The target is the sublancin immunity protein SunI-like PH domain-containing protein from Bacillaceae, or possibly one domain of it.

Target sequence: MFEVRVKHTGRTIKIRWQFFKVDIPAEDILDIYQDETYGGGPADAVRIGFPSATTDRIVMKTTKETYILFTTSPATILATLRK

Starting antibody Fv, with the heavy chain (HC) and light chain (LC) each numbered sequentially: VH: QVQLQQSGPGLVKPSGTLSLTCAVSGASLSSLVYLSWVRQSPGRGLEWIGGIYRGGNAYYSPSLKSRVTMSVDQPKNQFSLHLTSVTAADTAVYYCARQFFRSLYWGQGTLVTVSS VL: DIQLTQSPSSLSVSVGDRVTITCRASQAINKYLAWYQQKPGKAPKLLLYATSLLQSGVPSRFSGSGSGTDFTLTISSLQPEDFATYYCQHTRGIRFFGGGTKVEIK

Predicted complex (target, then binder):
Amino acid sequence: MFEVRVKHTGRTIKIRWQFFKVDIPAEDILDIYQDETYGGGPADAVRIGFPSATTDRIVMKTTKETYILFTTSPATILATLRK
Amino acid sequence: QVQLQQSGPGLVKPSGTLSLTCAVSGASLSSLVYLSWVRQSPGRGLEWIGGIYRGGNAYYSPSLKSRVTMSVDQPKNQFSLHLTSVTAADTAVYYCARQFFRSLYWGQGTLVTVSS
Amino acid sequence: DIQLTQSPSSLSVSVGDRVTITCRASQAINKYLAWYQQKPGKAPKLLLYATSLLQSGVPSRFSGSGSGTDFTLTISSLQPEDFATYYCQHTRGIRFFGGGTKVEIK
């Protein structure tokens, strides 16, 4: 129930978690990758989801913000974006 | 493994239409995927022809815009280039490309010669 | 339309040299710039995207910097396999390449 949800509608990436909502135009995205190093992103990154001691993170760098998505299923989120 | 396989004629008569197809295996054509064509002749270096997102905007090089179209066949996982009214200046090696953010794959390249 | 001017057009260098290639855009392009390496008879290989982000499998001797209109590719210590032609490309909208920089053995 509290998993980070990611989908895309056309060329808009939609991130949802609890009351958090963000829509990101695909053209604003510089990079998306799974972070497996236990390191966090920049201190000022927007962190979404419950932090974990595992490497269950997706980093999404955009022209405005860096988002760090804490998820137990990073591969599922990446696969969703590939559809 | 993502692979791009190009197909199409290597010889086209002047004033004819250059038609190439790029078949993608190992990955789908998401609306977030950028599909493009690039060519290269000795006199021009790398030249971007155009690109398209599945179901989205197409962008074409201004110098080619009046003669070029691109299309996506999502059921076949393919995308195509058509260039009309060709001349000898269109003789080049043509490459297709698929980009999903940092992931970039190229076709093998196709030499297309415009000759009578 | 955004034109990219690469300089120099060619370089004669030795193994071990530090190489710097510049790319200047006619208008600000944010960080939307990629660098490619190309060897004769092969498709271009992506080195860097979003100005400074290193592609997987690319050696760390390659780095990129810049923003707005002025961008650089640096090879910190040239290796024999780095003799090639390098291109910058704007990566949004109209995606022109720069004219290329041929890096050749001295």

All structures and effects described here are computed, and none has been measured by experiment.

## Variant 1: LC R92->G

LC R92, in CDR-L3, hydrogen bonds to the backbone of target E27 and I29. The swap to glycine removes its side chain.

Computed binding falls sharply, and the starting design remains the running best. The variant has no reliable placement on the target, so its contacts cannot be read. Arginine offers long-reaching hydrogen bond donors and a positive charge beside an acidic stretch, and the starting design probably depends on that attachment.

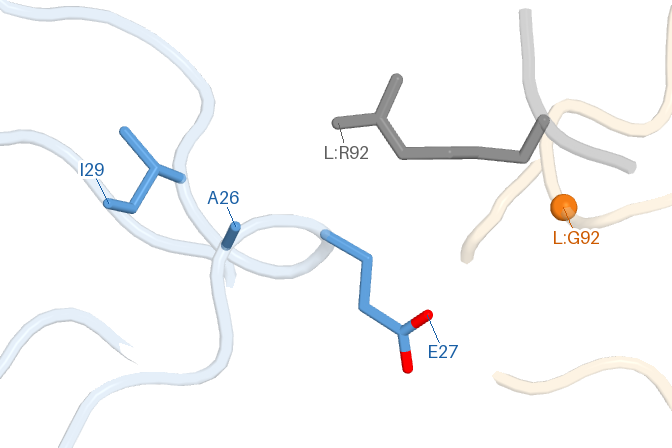
LC R92->G near target A26, E27 and I29, with the old side chain in gray, the new residue in orange and the target's residues in blue. Here and below, any dashes link polar atoms that lie close in one sampled model; some don't hold up in repeat predictions, and the text doesn't count them.

## Variant 2: LC Y32->K

LC Y32, in CDR-L1, hydrogen bonds to the backbone of target E27 and rests against L30 and T63. Lysine replaces its ring with a flexible, charged chain.

The swap is expected to hurt a great deal and is dropped. No dependable binding geometry emerges. A positive charge might suit the nearby acidic residues, but in this background it apparently cannot replace a ring that both packs and holds a hydroxyl in position.

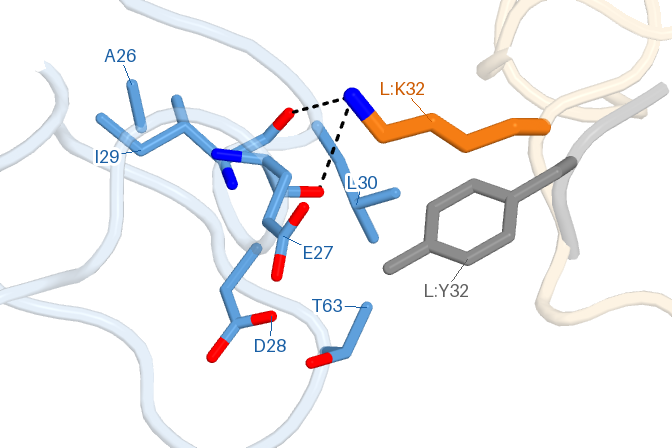
LC Y32->K beside target E27, D28, I29, L30 and T63.

## Variant 3: HC L32->S

HC L32, in CDR-H1, nestles among target H8, R11, I13 and L81. Serine is much smaller and polar.

This variant ranks far lower than the starting design, which stays in place. The complex is too uncertain to inspect. Leucine can cover the hydrocarbon surfaces of target I13 and L81, whereas serine would likely leave a gap and put a hydroxyl in greasy surroundings.

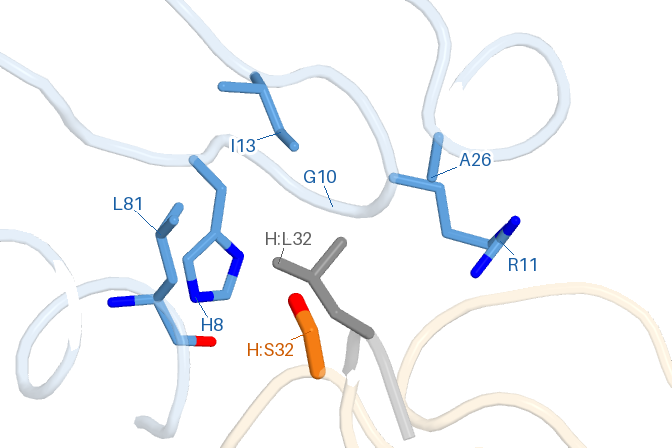
HC L32->S, overlaid on the earlier design's pose, with target H8, R11, I13 and L81.

## Variant 4: HC R102->N, LC Y49->N and LC R92->E

HC R102, in CDR-H3, forms a salt bridge with target D31, and the framework residue LC Y49 hydrogen bonds to the same aspartate. Both also pack against it. LC R92 holds the backbone of target E27 and I29.

The combination is computed to be strongly unfavorable and is discarded. It yields no trustworthy pose. The asparagines shorten two partners of target D31 and remove a positive charge, while the glutamate brings negative charge toward target E27 and D28. Any of these could be responsible.

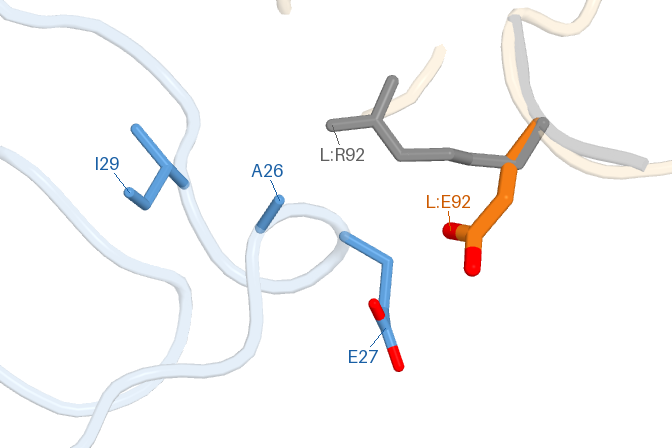
LC R92->E, overlaid on the earlier design's pose, with target A26, E27 and I29.

## Variant 5: HC L32->Y

The leucine lying among target H8, R11, I13 and L81 now becomes a larger, aromatic residue.

Computed binding drops steeply, so the leucine stays. Again the antibody finds no well-defined position. Taken with the serine result, this suggests a site of limited size, which a small polar residue underfills and a rigid ring overcrowds.

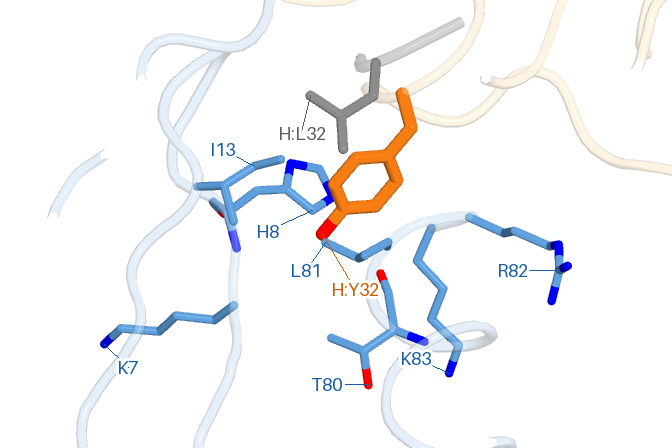
HC L32->Y, overlaid on the earlier design's pose, with target H8, I13, L81 and R82.

## Variant 6: HC S31->P and LC Y32->K

HC S31, in CDR-H1, hydrogen bonds to target H8 and the backbone of G10. LC Y32 bonds to the backbone of target E27 and touches L30 and T63.

The pair ranks higher and becomes the running best. HC P31 packs against target H8 and G10, while LC K32 bonds to the backbone of target I29 and touches L30. Nearby, LC N30 meets target T63 and LC K31 meets target L30. LC R92 gives up its bond to target I29 and gains a salt bridge with D28.

The same lysine is predicted to be very costly alone, so its effect depends on the proline in the other chain. Proline may stiffen CDR-H1 enough to let the light chain settle differently, although it is not tested by itself.

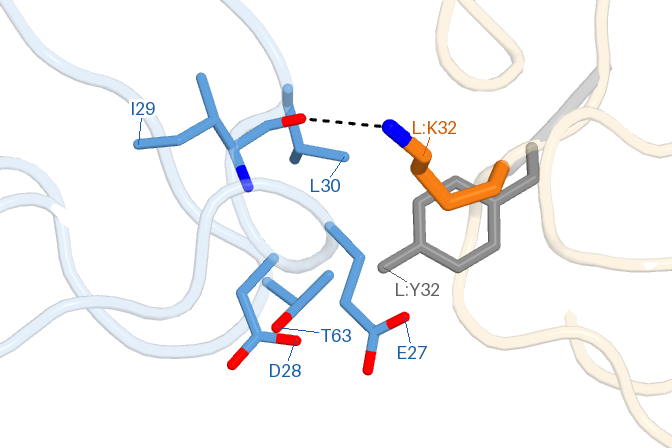
LC Y32->K with target E27, D28, I29, L30 and T63.

## Variant 7: HC F101->L and HC R102->L

In CDR-H3, HC F101 lies against target I29 and I32, and HC R102 pairs with the charge of target D31. Both become leucine.

These swaps are expected to hurt badly, and neither is kept. No credible complex is predicted. Leucine preserves the hydrophobic character of HC 101 but cannot form a salt bridge at HC 102. That lost pairing is a plausible cause, though the two effects are not separated.

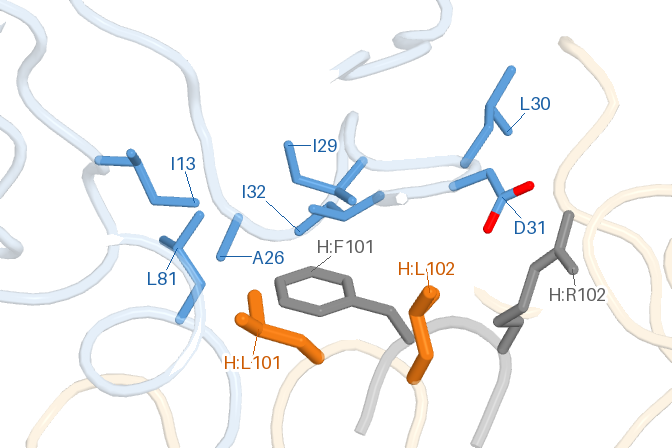
HC F101->L and HC R102->L near target I29, D31 and I32.

## Variant 8: LC G93->L

LC G93, in CDR-L3, makes no consistent contact with the target. Leucine adds a branched hydrophobic side chain.

Computed binding goes up, and the swap joins the running best. LC L93 packs against target E27, in a helical stretch. Glutamate has a hydrocarbon stem below its charged tip, so the leucine probably covers useful surface that glycine cannot reach. It may also make the loop less flexible.

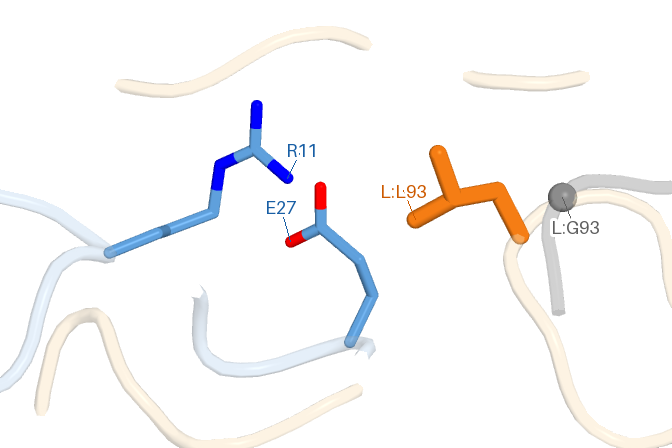
LC G93->L with target R11 and E27.

## Variant 9: HC R102->K, HC S103->D and LC R92->G

HC R102 forms the salt bridge with target D31, while its CDR-H3 neighbor HC S103 has no lasting target contact. LC R92 packs on target E27, bonds to its backbone and forms a salt bridge with D28.

The set is computed to be favorable, and all three swaps are carried forward. HC K102 keeps the salt bridge, HC D103 stays clear of the target, and LC G92 only grazes target E27. LC K32 loses its bond to target I29. Meanwhile HC Y53, in CDR-H2, gains packing on target A26 and E27 and a hydrogen bond to the E27 backbone.

HC Y53 thus seems to take over part of the role of LC R92, which could explain why a glycine predicted to be so damaging in variant 1 is accepted here. No single swap can be credited with the gain.

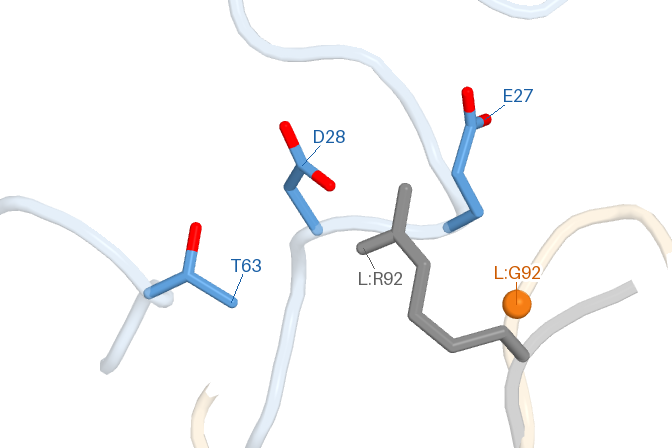
LC R92->G with target E27, D28 and T63.

## Variant 10: HC L32->V

HC L32 still touches target H8, R11, I13 and L81. Valine is also hydrophobic, but it is shorter and branches closer to the backbone.

The variant ranks lower, and the running best keeps leucine. HC V32 touches target H8, R11 and A26 but no longer reaches I13 or L81. HC Y53 loses its hold on target E27, although LC N30 gains a bond to the backbone of target T63. Hydrophobic character alone appears insufficient without the reach to meet target I13 and L81.

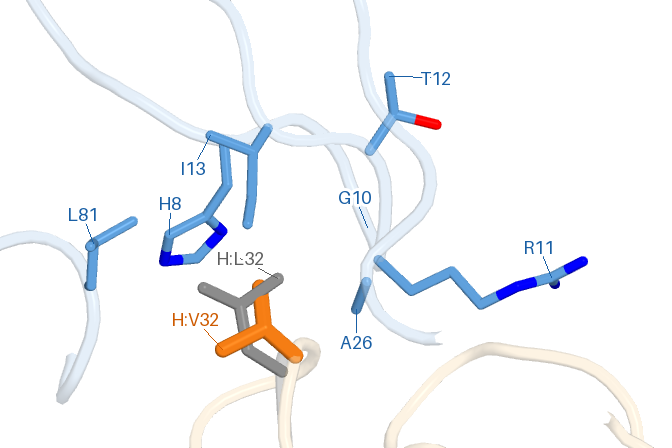
HC L32->V with target H8, R11, I13, A26 and L81.

## Variant 11: LC L53->Y, LC T91->S and LC L93->I

LC L53, in CDR-L2, packs against target D31. In CDR-L3, LC T91 just brushes target E27, and LC L93 now rests on both R11 and E27.

Computed binding goes down markedly, and the swaps are set aside. LC Y53 touches target K61 in place of D31, LC S91 still only skims target E27, and LC I93 keeps E27 but loses R11. The bond from HC Y53 to target E27 disappears, as does the packing of LC K31 on target L30. The cost may reflect several small losses adding up across both chains.

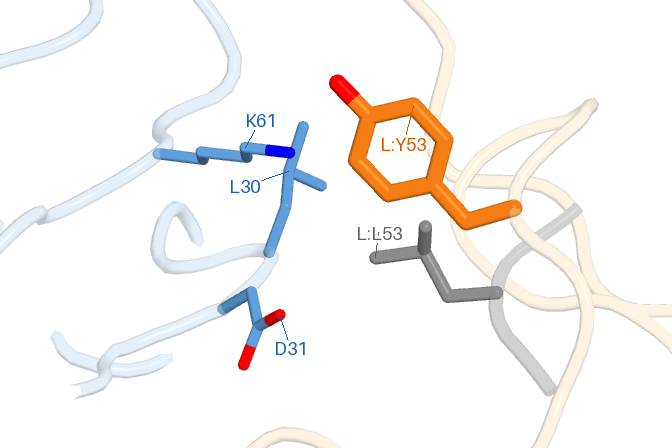
LC L53->Y with target L30, D31 and K61.

## Variant 12: HC F101->V

In the running best, HC F101 spreads over target I13, A26, I29 and I32. Valine offers a much smaller hydrophobic surface.

Computed binding is about unchanged, and phenylalanine is retained. HC V101 touches only target I29, but the neighboring HC F100 picks up target I32. HC S30 loses its contacts with target L81 and R82, and HC Y53 leaves target A26. The second ring may partly compensate, though the contacts do not fully explain why these losses cost so little.

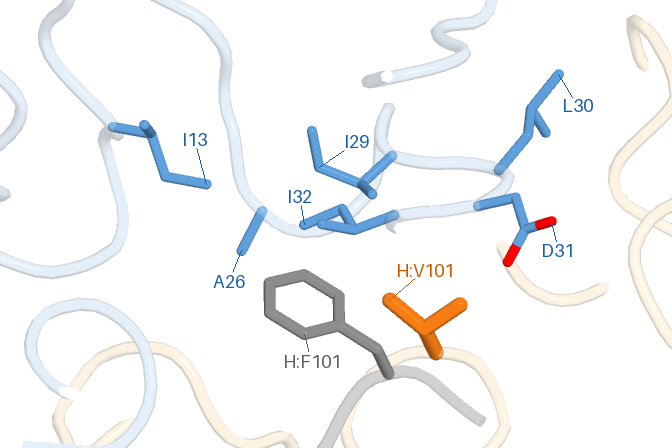
HC F101->V with target I13, A26, I29 and I32.

## Variant 13: HC S30->A, HC F100->M and HC F101->V

HC S30, in CDR-H1, bonds to the backbone of target L81 and packs on R82. HC F100 lies against those same helical residues, and HC F101 covers target I13, A26, I29 and I32.

Together the swaps are computed to be highly unfavorable, leaving the running best as it is. HC A30 touches target K83, HC M100 keeps target L81 and R82, and HC V101 makes only glancing contact. HC K102 gains a bond to the backbone of target I32, but HC S28 loses its bond to target R82 and HC L32 loses target H8.

Since the valine is tolerated alone, the other swaps or their combination with it are implicated. Methionine may be unable to compensate as HC F100 seems to, and alanine has no hydroxyl for hydrogen bonding.

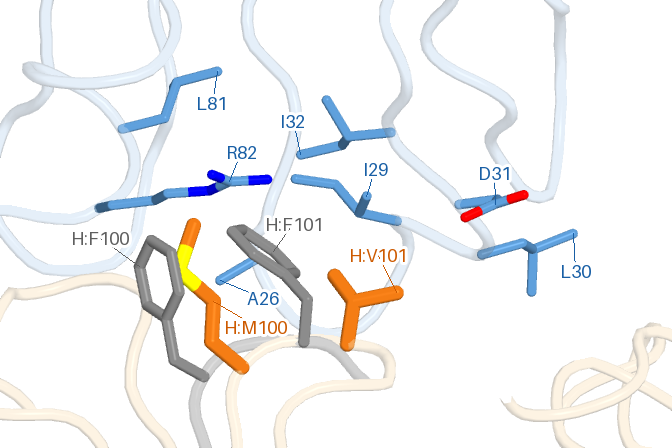
HC F101->V and HC F100->M with target I29, I32, L81 and R82.

## Variant 14: HC L32->G, HC G55->S and LC Y49->L

HC L32 sits among target H8, R11, I13 and L81, and HC G55, in CDR-H2, lightly touches target G10 and R11. LC Y49 packs on target D31 and hydrogen bonds to it.

This variant ranks much lower and is not carried forward. Its position on the target cannot be assigned with confidence. Glycine would empty the leucine's site, consistent with the earlier predicted losses there, and leucine at LC 49 cannot hydrogen bond to the aspartate. The contribution of the serine is unknown.

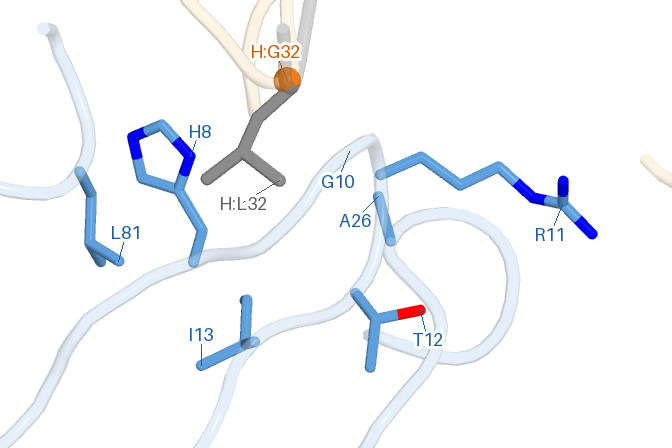
HC L32->G, overlaid on the earlier design's pose, with target H8, R11, I13 and L81.

## Variant 15: HC L32->I and HC K102->F

HC L32, packed against target H8, R11, I13 and L81, becomes its differently branched isomer. HC K102, the salt bridge partner of target D31, becomes an uncharged aromatic residue.

The pair is expected to hurt severely and is dropped. No stable arrangement is predicted. Phenylalanine cannot balance the aspartate's charge, and isoleucine shares valine's branching near the backbone. Either may matter, so this does not show how isoleucine would fare alone.

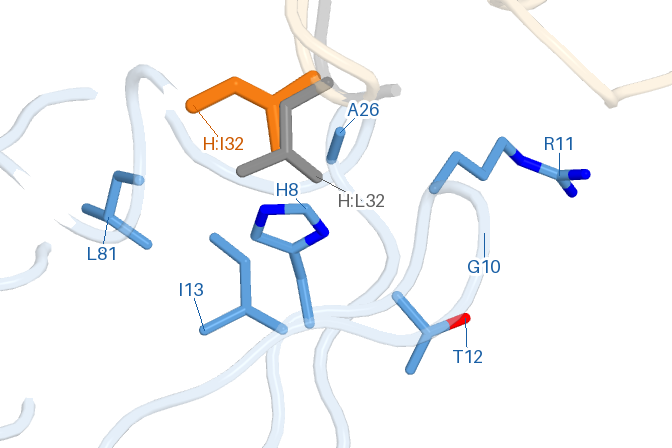
HC L32->I, overlaid on the earlier design's pose, with target H8, R11, I13 and L81.

## What the predictions favor

The overall best is variant 9, which ranks far higher than the start and has a confidently predicted interface. It carries HC S31->P, R102->K and S103->D, with LC Y32->K, R92->G and G93->L.

Final sequence: VH: QVQLQQSGPGLVKPSGTLSLTCAVSGASLSPLVYLSWVRQSPGRGLEWIGGIYRGGNAYYSPSLKSRVTMSVDQPKNQFSLHLTSVTAADTAVYYCARQFFKDLYWGQGTLVTVSS VL: DIQLTQSPSSLSVSVGDRVTITCRASQAINKKLAWYQQKPGKAPKLLLYATSLLQSGVPSRFSGSGSGTDFTLTISSLQPEDFATYYCQHTGLIRFFGGGTKVEIK

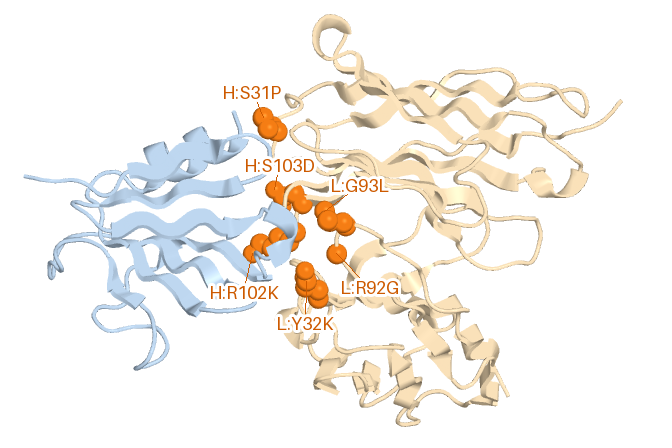
The whole final complex, with the target in pale blue, the binder in pale orange and the side chains that differ from the start as orange spheres.

On the hydrophobic side of the site, the predictions favor leucine at HC 32 to reach target I13 and L81, with HC P31 beside it on target H8 and G10. HC F100 covers target L81 and R82, while HC S28 and S30 bond to the backbone there. HC F101 covers target I29 and I32 and can shrink to valine when its neighbors are intact.

On the acidic side, they favor arginine or lysine at HC 102 to pair with target D31, supported by the hydroxyl of LC Y49 and the packing of LC L53. Target E27 is held by a backbone bond from HC Y53 and by leucine at LC 93. In the final model, LC K32 supplies the salt bridge to target D28.

The predictions argue against smaller or aromatic residues at HC 32. They also caution against removing the charge at HC 102 or the tyrosine at LC 49, although those changes appear only in combinations. LC K32 and LC G92 are favored only alongside other swaps, and each is computed to be strongly unfavorable when placed alone in the starting design.